Student: The target is a DUF86 domain-containing protein from Cyanobacteriota, and the binder is an 84-residue minibinder. I have both sequences.
Target sequence: MSGDKDLIYLHHILECIEVVEGYTAKGKDDFFNNTLVQDGVLRRLQIMAESTQRLSDRLKAQAPNVDWRALSGFRNILVHDYLGGISLSRVWDAVENNLPILKQEVQLMLNDFGKGEV
Starting binder sequence: MSAREVFDEAFDDSLYRVFERLGLSEGASASVRAEVVRRAFELKRRLLKRAASEGAAPFLYYQALLLEPLLRREARDVLRERRR
Where do the two meet?

Tutor: Mostly through the binder's first two helices. On the target, the site combines helical residues from Asp4 to Glu18, the pair Arg43 and Arg44, and both chain ends: Met1 and Ser2, then Phe113 to Gly116. It is a mixed surface. Leu7, Ile8 and Phe113 are greasy, His11 and His12 are polar aromatics, Asp4, Glu15 and Glu18 are acidic, and the two arginines are basic. The structures are models, and every effect on binding we discuss is likewise calculated from the interface, not measured at the bench.

Student: I'm planning to introduce Phe19Leu and Lys44Met into that starting template. Phe19 is on helix 1 and Lys44 on helix 2. What happens to binding?

Tutor: Predicted binding decreases, by a large margin. In the template, Phe19 lies against the target's Asp4, while Lys44 rests on Glu15 and forms a salt bridge with it. The model finds no dependable way to dock the variant, so there are no new contacts to read. Methionine has no charge to offer Glu15, which probably hurts, but the two changes are not separated. The template stays as it was.

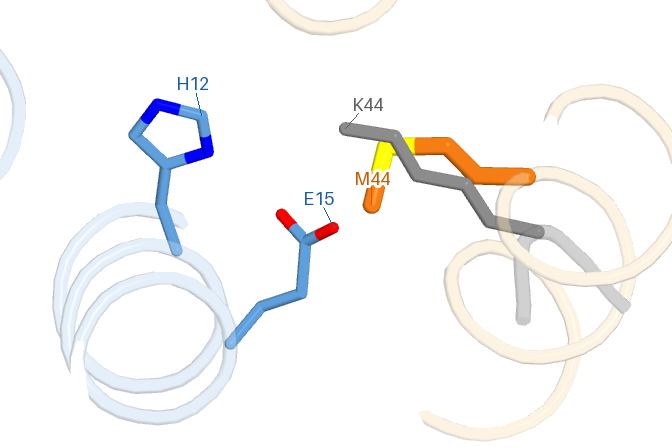
Close-up of Lys44Met beside the target's His12 and Glu15, with the old side chain in gray, the new one in orange and the target's residues in blue. Throughout, dashed lines are the polar contacts of just the one model drawn; the text follows the consensus of the predictions, so the two can differ.

Student: Would one anticipate the Glu5Asp, Ala30Ile variant to bind the target less well than the template? Glu5 is on helix 1 and pairs with the target's Arg43. Ala30, on helix 2, only grazes Phe113 and Gly114.

Tutor: No; better binding is predicted. Asp5 keeps the salt bridge with Arg43, and Ile30 now sits firmly against Phe113. The neighbouring Ala34 also gains contact with the target's Leu7. The larger greasy side chain at 30 plausibly helps by covering Phe113, though Glu5Asp came with it. Both changes carry forward into the template.

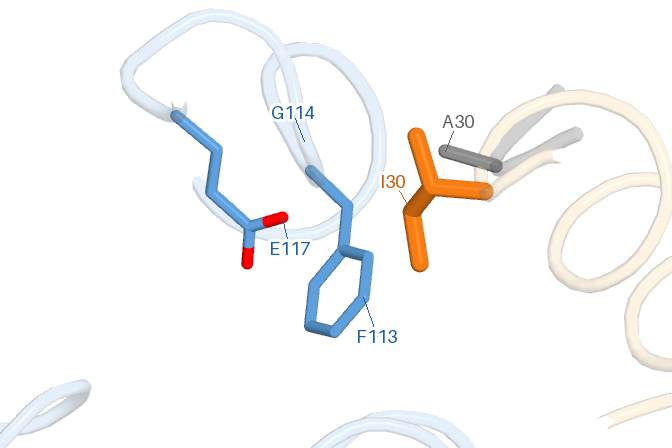
Close-up of Ala30Ile beside the target's Phe113, Gly114 and Glu117.

Student: Should Tyr16Arg with Arg38Ile be avoided? Tyr16 is on helix 1, against the target's Ile8, and Arg38 is on helix 2, lightly touching His11.

Tutor: Yes, predicted binding drops steeply, and the variant has no reliable docked arrangement. Arginine brings a positive charge to a place where an aromatic ring had covered Ile8, which is a likely source of trouble. The part played by Arg38Ile can't be told apart from it. Neither change is kept.

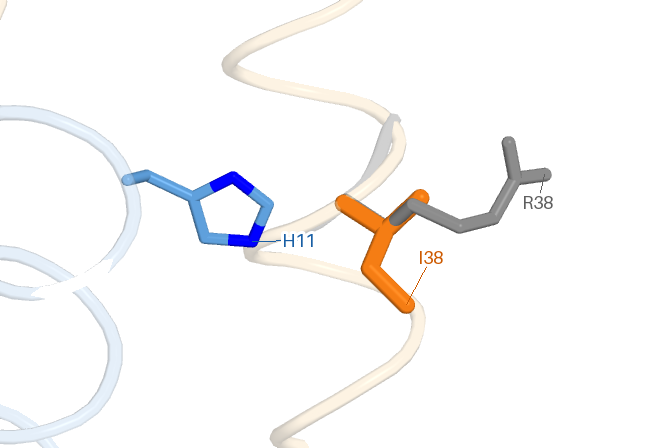
Close-up of Arg38Ile beside the target's His11, with the variant laid onto the template's pose.

Student: I'm planning to introduce Ser25Tyr and Phe41Thr. Ser25 is in the loop between helices 1 and 2, and Phe41 is on helix 2. What happens to binding?

Tutor: Expected binding decreases, again by a lot. Ser25 hydrogen-bonds to the target's Asp4, and Phe41 covers Ile8, His11 and His12. The variant's docking is too uncertain to show what replaces those contacts. Threonine is much smaller than phenylalanine and has no ring, so it probably leaves that three-residue patch poorly covered. Tyr25 may contribute too. The template is unchanged.

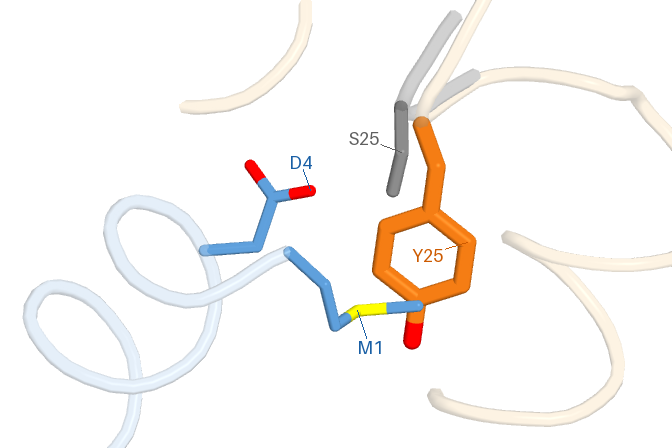
Close-up of Ser25Tyr beside the target's Met1 and Asp4, with the variant laid onto the template's pose.

Student: Would one anticipate the Ile30His, Arg45Gln variant to bind the target less well than the template? Both positions are on helix 2. Ile30 is the residue brought in earlier, and Arg45 forms a salt bridge with the target's Glu18.

Tutor: Yes, weaker binding is predicted. His30 actually reaches more of the target: it touches Phe113, Gly116 and Glu117, and its backbone hydrogen-bonds to Glu117. Gln45, however, turns to Glu15 with a hydrogen bond, and the link to Glu18 is gone. Arg4 also loses its salt bridge with Glu15, and Ala34 its contact with Leu7. Neutral glutamine can't replace arginine's charge, so the lost ion pairs may outweigh the new contacts. Ile30 and Arg45 stay.

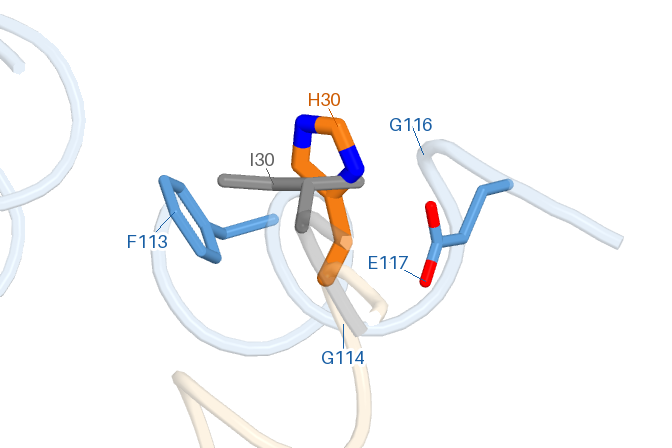
Close-up of Ile30His beside the target's Phe113, Gly114, Gly116 and Glu117.

Student: Should Leu15Ile with Ser31Ala be avoided? Leu15 is on helix 1, against the target's Ile8. Ser31 is on helix 2 and has no lasting contact with the target.

Tutor: No, the pair boosts predicted binding. Ile15 still covers Ile8, and Ala31 now makes light contact with Phe113, Gly114 and Gly116. Trading a polar side chain for a small nonpolar one may suit the spot beside Phe113, but the contact changes are modest and the two effects aren't separated. Both changes join the template.

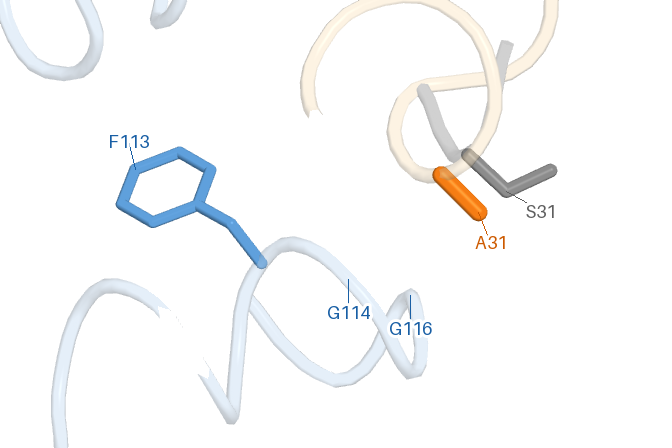
Close-up of Ser31Ala beside the target's Phe113, Gly114 and Gly116.

Student: I'm planning to introduce Val37Lys and Leu48Ser, both on helix 2. Val37 nestles against the target's Leu7, Ile8 and His11, while Leu48 just brushes Glu15. What happens to binding?

Tutor: Modelled binding decreases sharply, and no trustworthy pose emerges. Val37 sits at the centre of the greasy contact, and a charged lysine is probably a poor replacement against Leu7 and Ile8. Leu48Ser travelled with it, so the blame isn't fully assigned. The template keeps Val37 and Leu48.

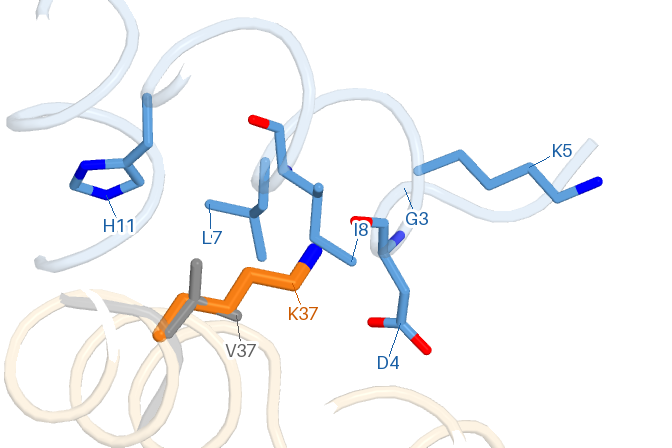
Close-up of Val37Lys beside the target's Gly3, Asp4, Lys5, Leu7, Ile8 and His11, with the variant laid onto the template's pose.

Student: Would one anticipate the Asp5Glu, Asp12Tyr variant to bind the target less well than the template? Both are on helix 1. Asp5 pairs with the target's Arg43, and Asp12 hydrogen-bonds to His12.

Tutor: Yes, the model predicts weaker binding. Tyr12 keeps a hydrogen bond to His12 and also leans on Ile8 and His12, so the local picture looks good. The losses lie elsewhere: Glu5 has no lasting contact, Arg4 drops its salt bridge with Glu15, and Phe41 leaves His12. Fewer ion pairs may explain the decline. Glutamate did reach Arg43 in the starting design, so its failure here depends on context. Both aspartates remain.

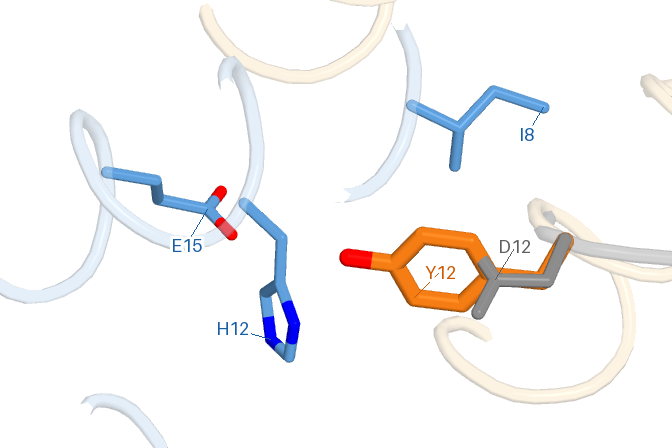
Close-up of Asp12Tyr beside the target's Ile8, His12 and Glu15.

Student: Should Asp12His, Ala34Ile and Lys44Arg be avoided as a set? Asp12 is on helix 1. The other two are on helix 2, with Ala34 against the target's Leu7 and Phe113, and Lys44 paired with Glu15.

Tutor: Yes, predicted binding drops heavily. His12 on the binder loses the hydrogen bond to the target's His12 and rests on Tyr9 instead. Ile34 touches the same two residues alanine did. The binder's Arg44 keeps the pairing with Glu15 but comes near the target's own Arg44, a like charge. Tyr16 gains Lys5 and Phe41 gains Ile8, while Arg4 loses Glu15 and Arg38 loses His11. Losing the acid at 12 is one plausible cause among three changes. None is adopted.

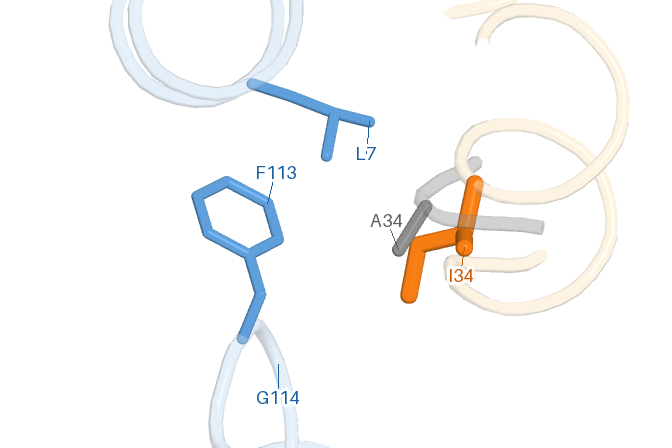
Close-up of Ala34Ile beside the target's Leu7, Phe113 and Gly114.

Student: I'm planning to introduce Ala31Asp and Val37Ala on helix 2. Ala31 lightly touches the target's Phe113 and its glycine neighbours, and Val37 covers Leu7, Ile8 and His11. What happens to binding?

Tutor: Computed binding decreases, and the loss is large. Ala37 reaches only Leu7, and Asp31 has no lasting contact. Ile30 gains Gly114 and Phe41 gains Ile8, but Ala34 leaves Phe113 and Arg38 leaves His11. Alanine is probably too small to fill valine's place, though the acid at 31 may also do harm. The template is untouched.

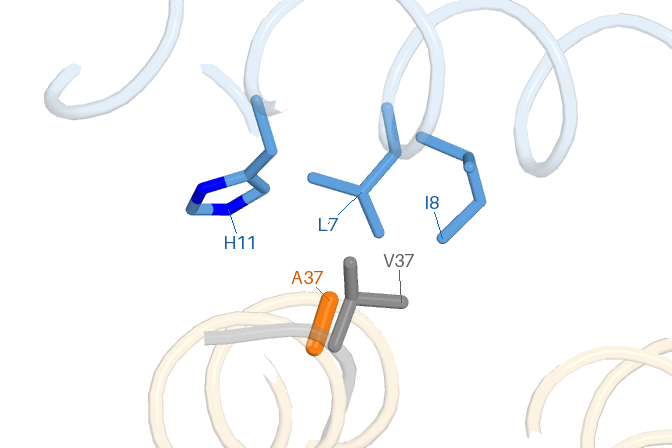
Close-up of Val37Ala beside the target's Leu7, Ile8 and His11.

Student: Would one anticipate the Tyr16Asp, Phe41Asn variant to bind the target less well than the template? Tyr16, on helix 1, covers the target's Ile8. Phe41, on helix 2, covers His11 and His12.

Tutor: Yes, far weaker binding is predicted, with no settled docking. Two aromatic rings give way to small polar side chains, which probably strips cover from Ile8 and the histidines. The pair can't be split, but each position also sat in an earlier losing variant. Both rings stay.

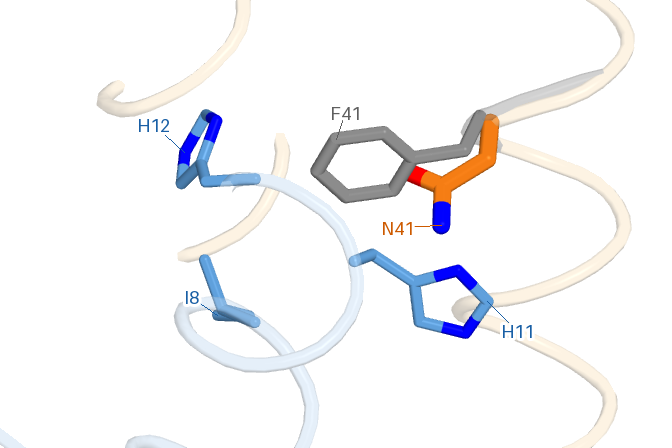
Close-up of Phe41Asn beside the target's Ile8, His11 and His12, with the variant laid onto the template's pose.

Student: Should Ala31His, Ala34Ile and Arg38Ser be avoided? All three are on helix 2, and Arg38 lies against the target's His11.

Tutor: Yes, predicted binding drops, though less drastically than in the last variant. His31 loses the light contact alanine had, Ile34 again meets only Leu7 and Phe113, and Ser38 merely skims His11. Phe41 picks up Ile8. Serine is much shorter than arginine, which may account for the thinner contact with His11, but the three effects are mixed. All three original residues remain.

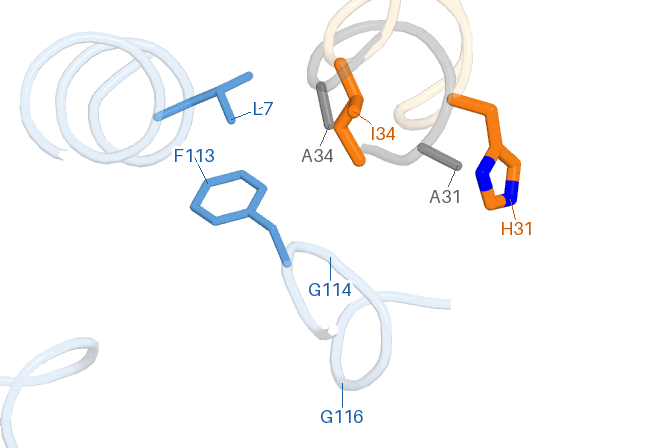
Close-up of Ala34Ile and Ala31His beside the target's Leu7, Phe113, Gly114 and Gly116.

Student: I'm planning to introduce Phe59Tyr and Leu70Glu, both on helix 3 and away from the target. What happens to binding?

Tutor: Predicted binding stays put. Neither position has a lasting target contact before or after, which fits the flat result. With nothing gained, neither change is carried forward.

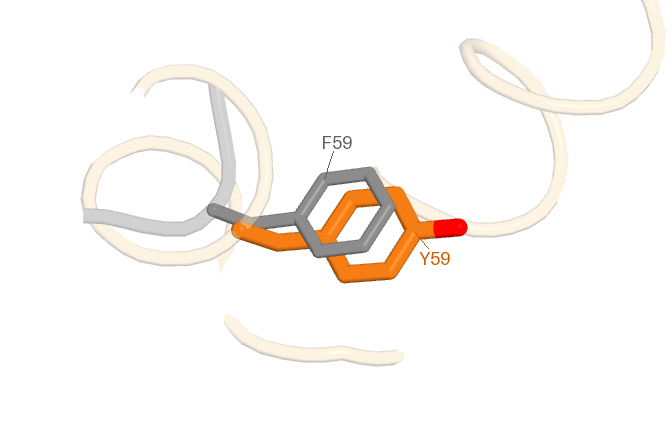
Close-up of Phe59Tyr, with no target residue near enough to be drawn.

Student: Would one anticipate the Ile30Ala, Lys44Arg, Glu54Arg variant to bind the target less well than the template? Ile30 and Lys44 are on helix 2, against the target's Phe113 and Glu15. Glu54 is in a loop with no target contact.

Tutor: No, comparable binding is predicted. Ala30 only grazes Phe113 and its glycine neighbours, while Arg44 keeps both the contact and the salt bridge with Glu15. Arg4 loses Glu15 and Ala34 loses Leu7, yet Phe11 gains His12, Tyr16 gains Lys5 and Phe41 gains Ile8. Those gains may offset the losses, so Ile30 is helpful at most in context. The template keeps its own residues.

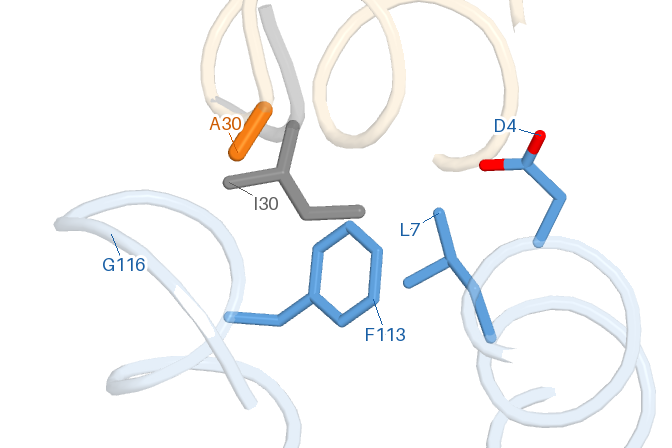
Close-up of Ile30Ala beside the target's Asp4, Leu7, Phe113 and Gly116.

Student: Should Ala40Leu, Phe59Tyr and Gln63Ala be avoided? Ala40 is on helix 2 and the others on helix 3, none with a lasting target contact.

Tutor: No, the set boosts predicted binding. The three positions still don't touch the target. What changes is Arg33, on helix 2: beyond its salt bridge with Asp4, it now lies against that residue and hydrogen-bonds to the backbone of Ser2. How distant changes produce this isn't shown by the contacts. Phe59Tyr was neutral alongside Leu70Glu, so it may not be the main contributor. All three changes enter the template.

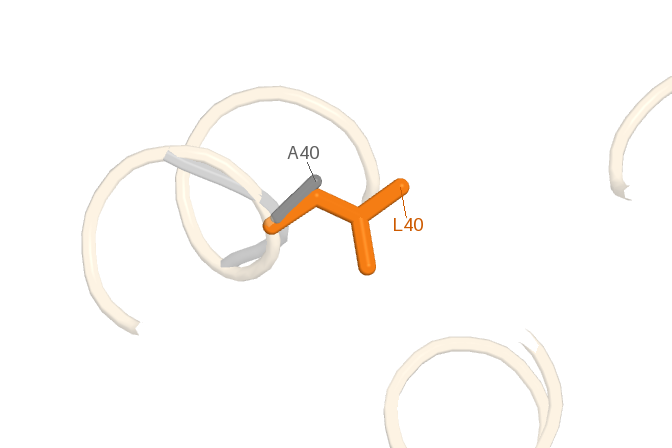
Close-up of Ala40Leu, with no target residue near enough to be drawn.

Student: I'm planning to introduce Gly23Arg and Glu54Arg, both in loops and clear of the target. What happens to binding?

Tutor: Expected binding decreases severely, and the docked pose is lost. The contacts don't explain it, since neither residue had any. Glu54Arg was tolerated in an earlier neutral variant, so suspicion falls more on Gly23Arg, perhaps because a bulky charged residue replaces glycine in a loop. Both changes are left out.

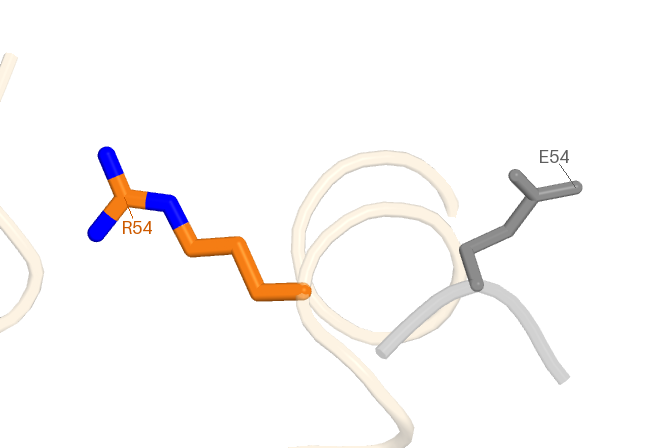
Close-up of Glu54Arg, with the variant laid onto the template's pose and no target residue near enough to be drawn.

Student: Which design is the overall best, then?

Tutor: The template after Ala40Leu, Phe59Tyr and Gln63Ala, which also carries Glu5Asp, Leu15Ile, Ala30Ile and Ser31Ala. It is predicted to bind far better than the starting design.
Final binder sequence: MSARDVFDEAFDDSIYRVFERLGLSEGASIAVRAEVVRRLFELKRRLLKRAASEGAAPYLYYAALLLEPLLRREARDVLRERRR

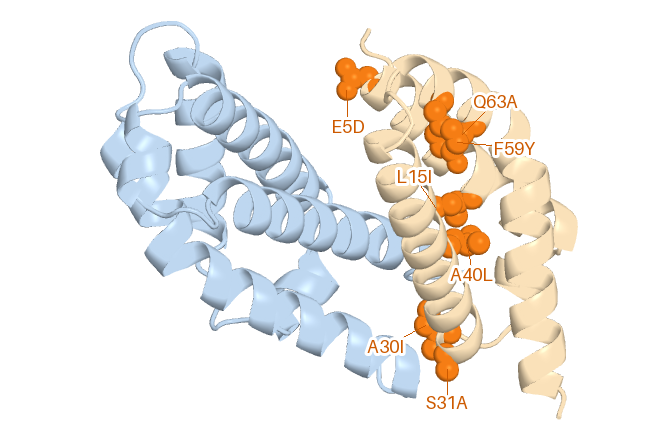
The whole final complex, with the target in pale blue, the binder in pale orange and the side chains that differ from the start as orange spheres.

Student: What does this target want from a binder?

Tutor: The predictions favor a greasy, partly aromatic core edged with charge. Val37 should stay nonpolar and fill its space against Leu7, Ile8 and His11; lysine and alanine both appear in heavy predicted losses. Tyr16 and Phe41 are best kept aromatic, since every polar replacement tried came with a steep predicted drop. Isoleucine works at 15, and small alanine suits 31 and 34. Isoleucine at 30 is favored with less certainty.

Around that core, charges should oppose the target's: basic residues at 4, 33 and 45 for its acids, and aspartate at 5 for Arg43. Position 44 also wants a positive charge, with lysine the safer choice because arginine's results are mixed. Aspartate at 12 is worth keeping for His12. Avoid charges against Leu7 and Ile8, and avoid disturbing Gly23. Most changes were tested together, so these are leanings, not isolated effects.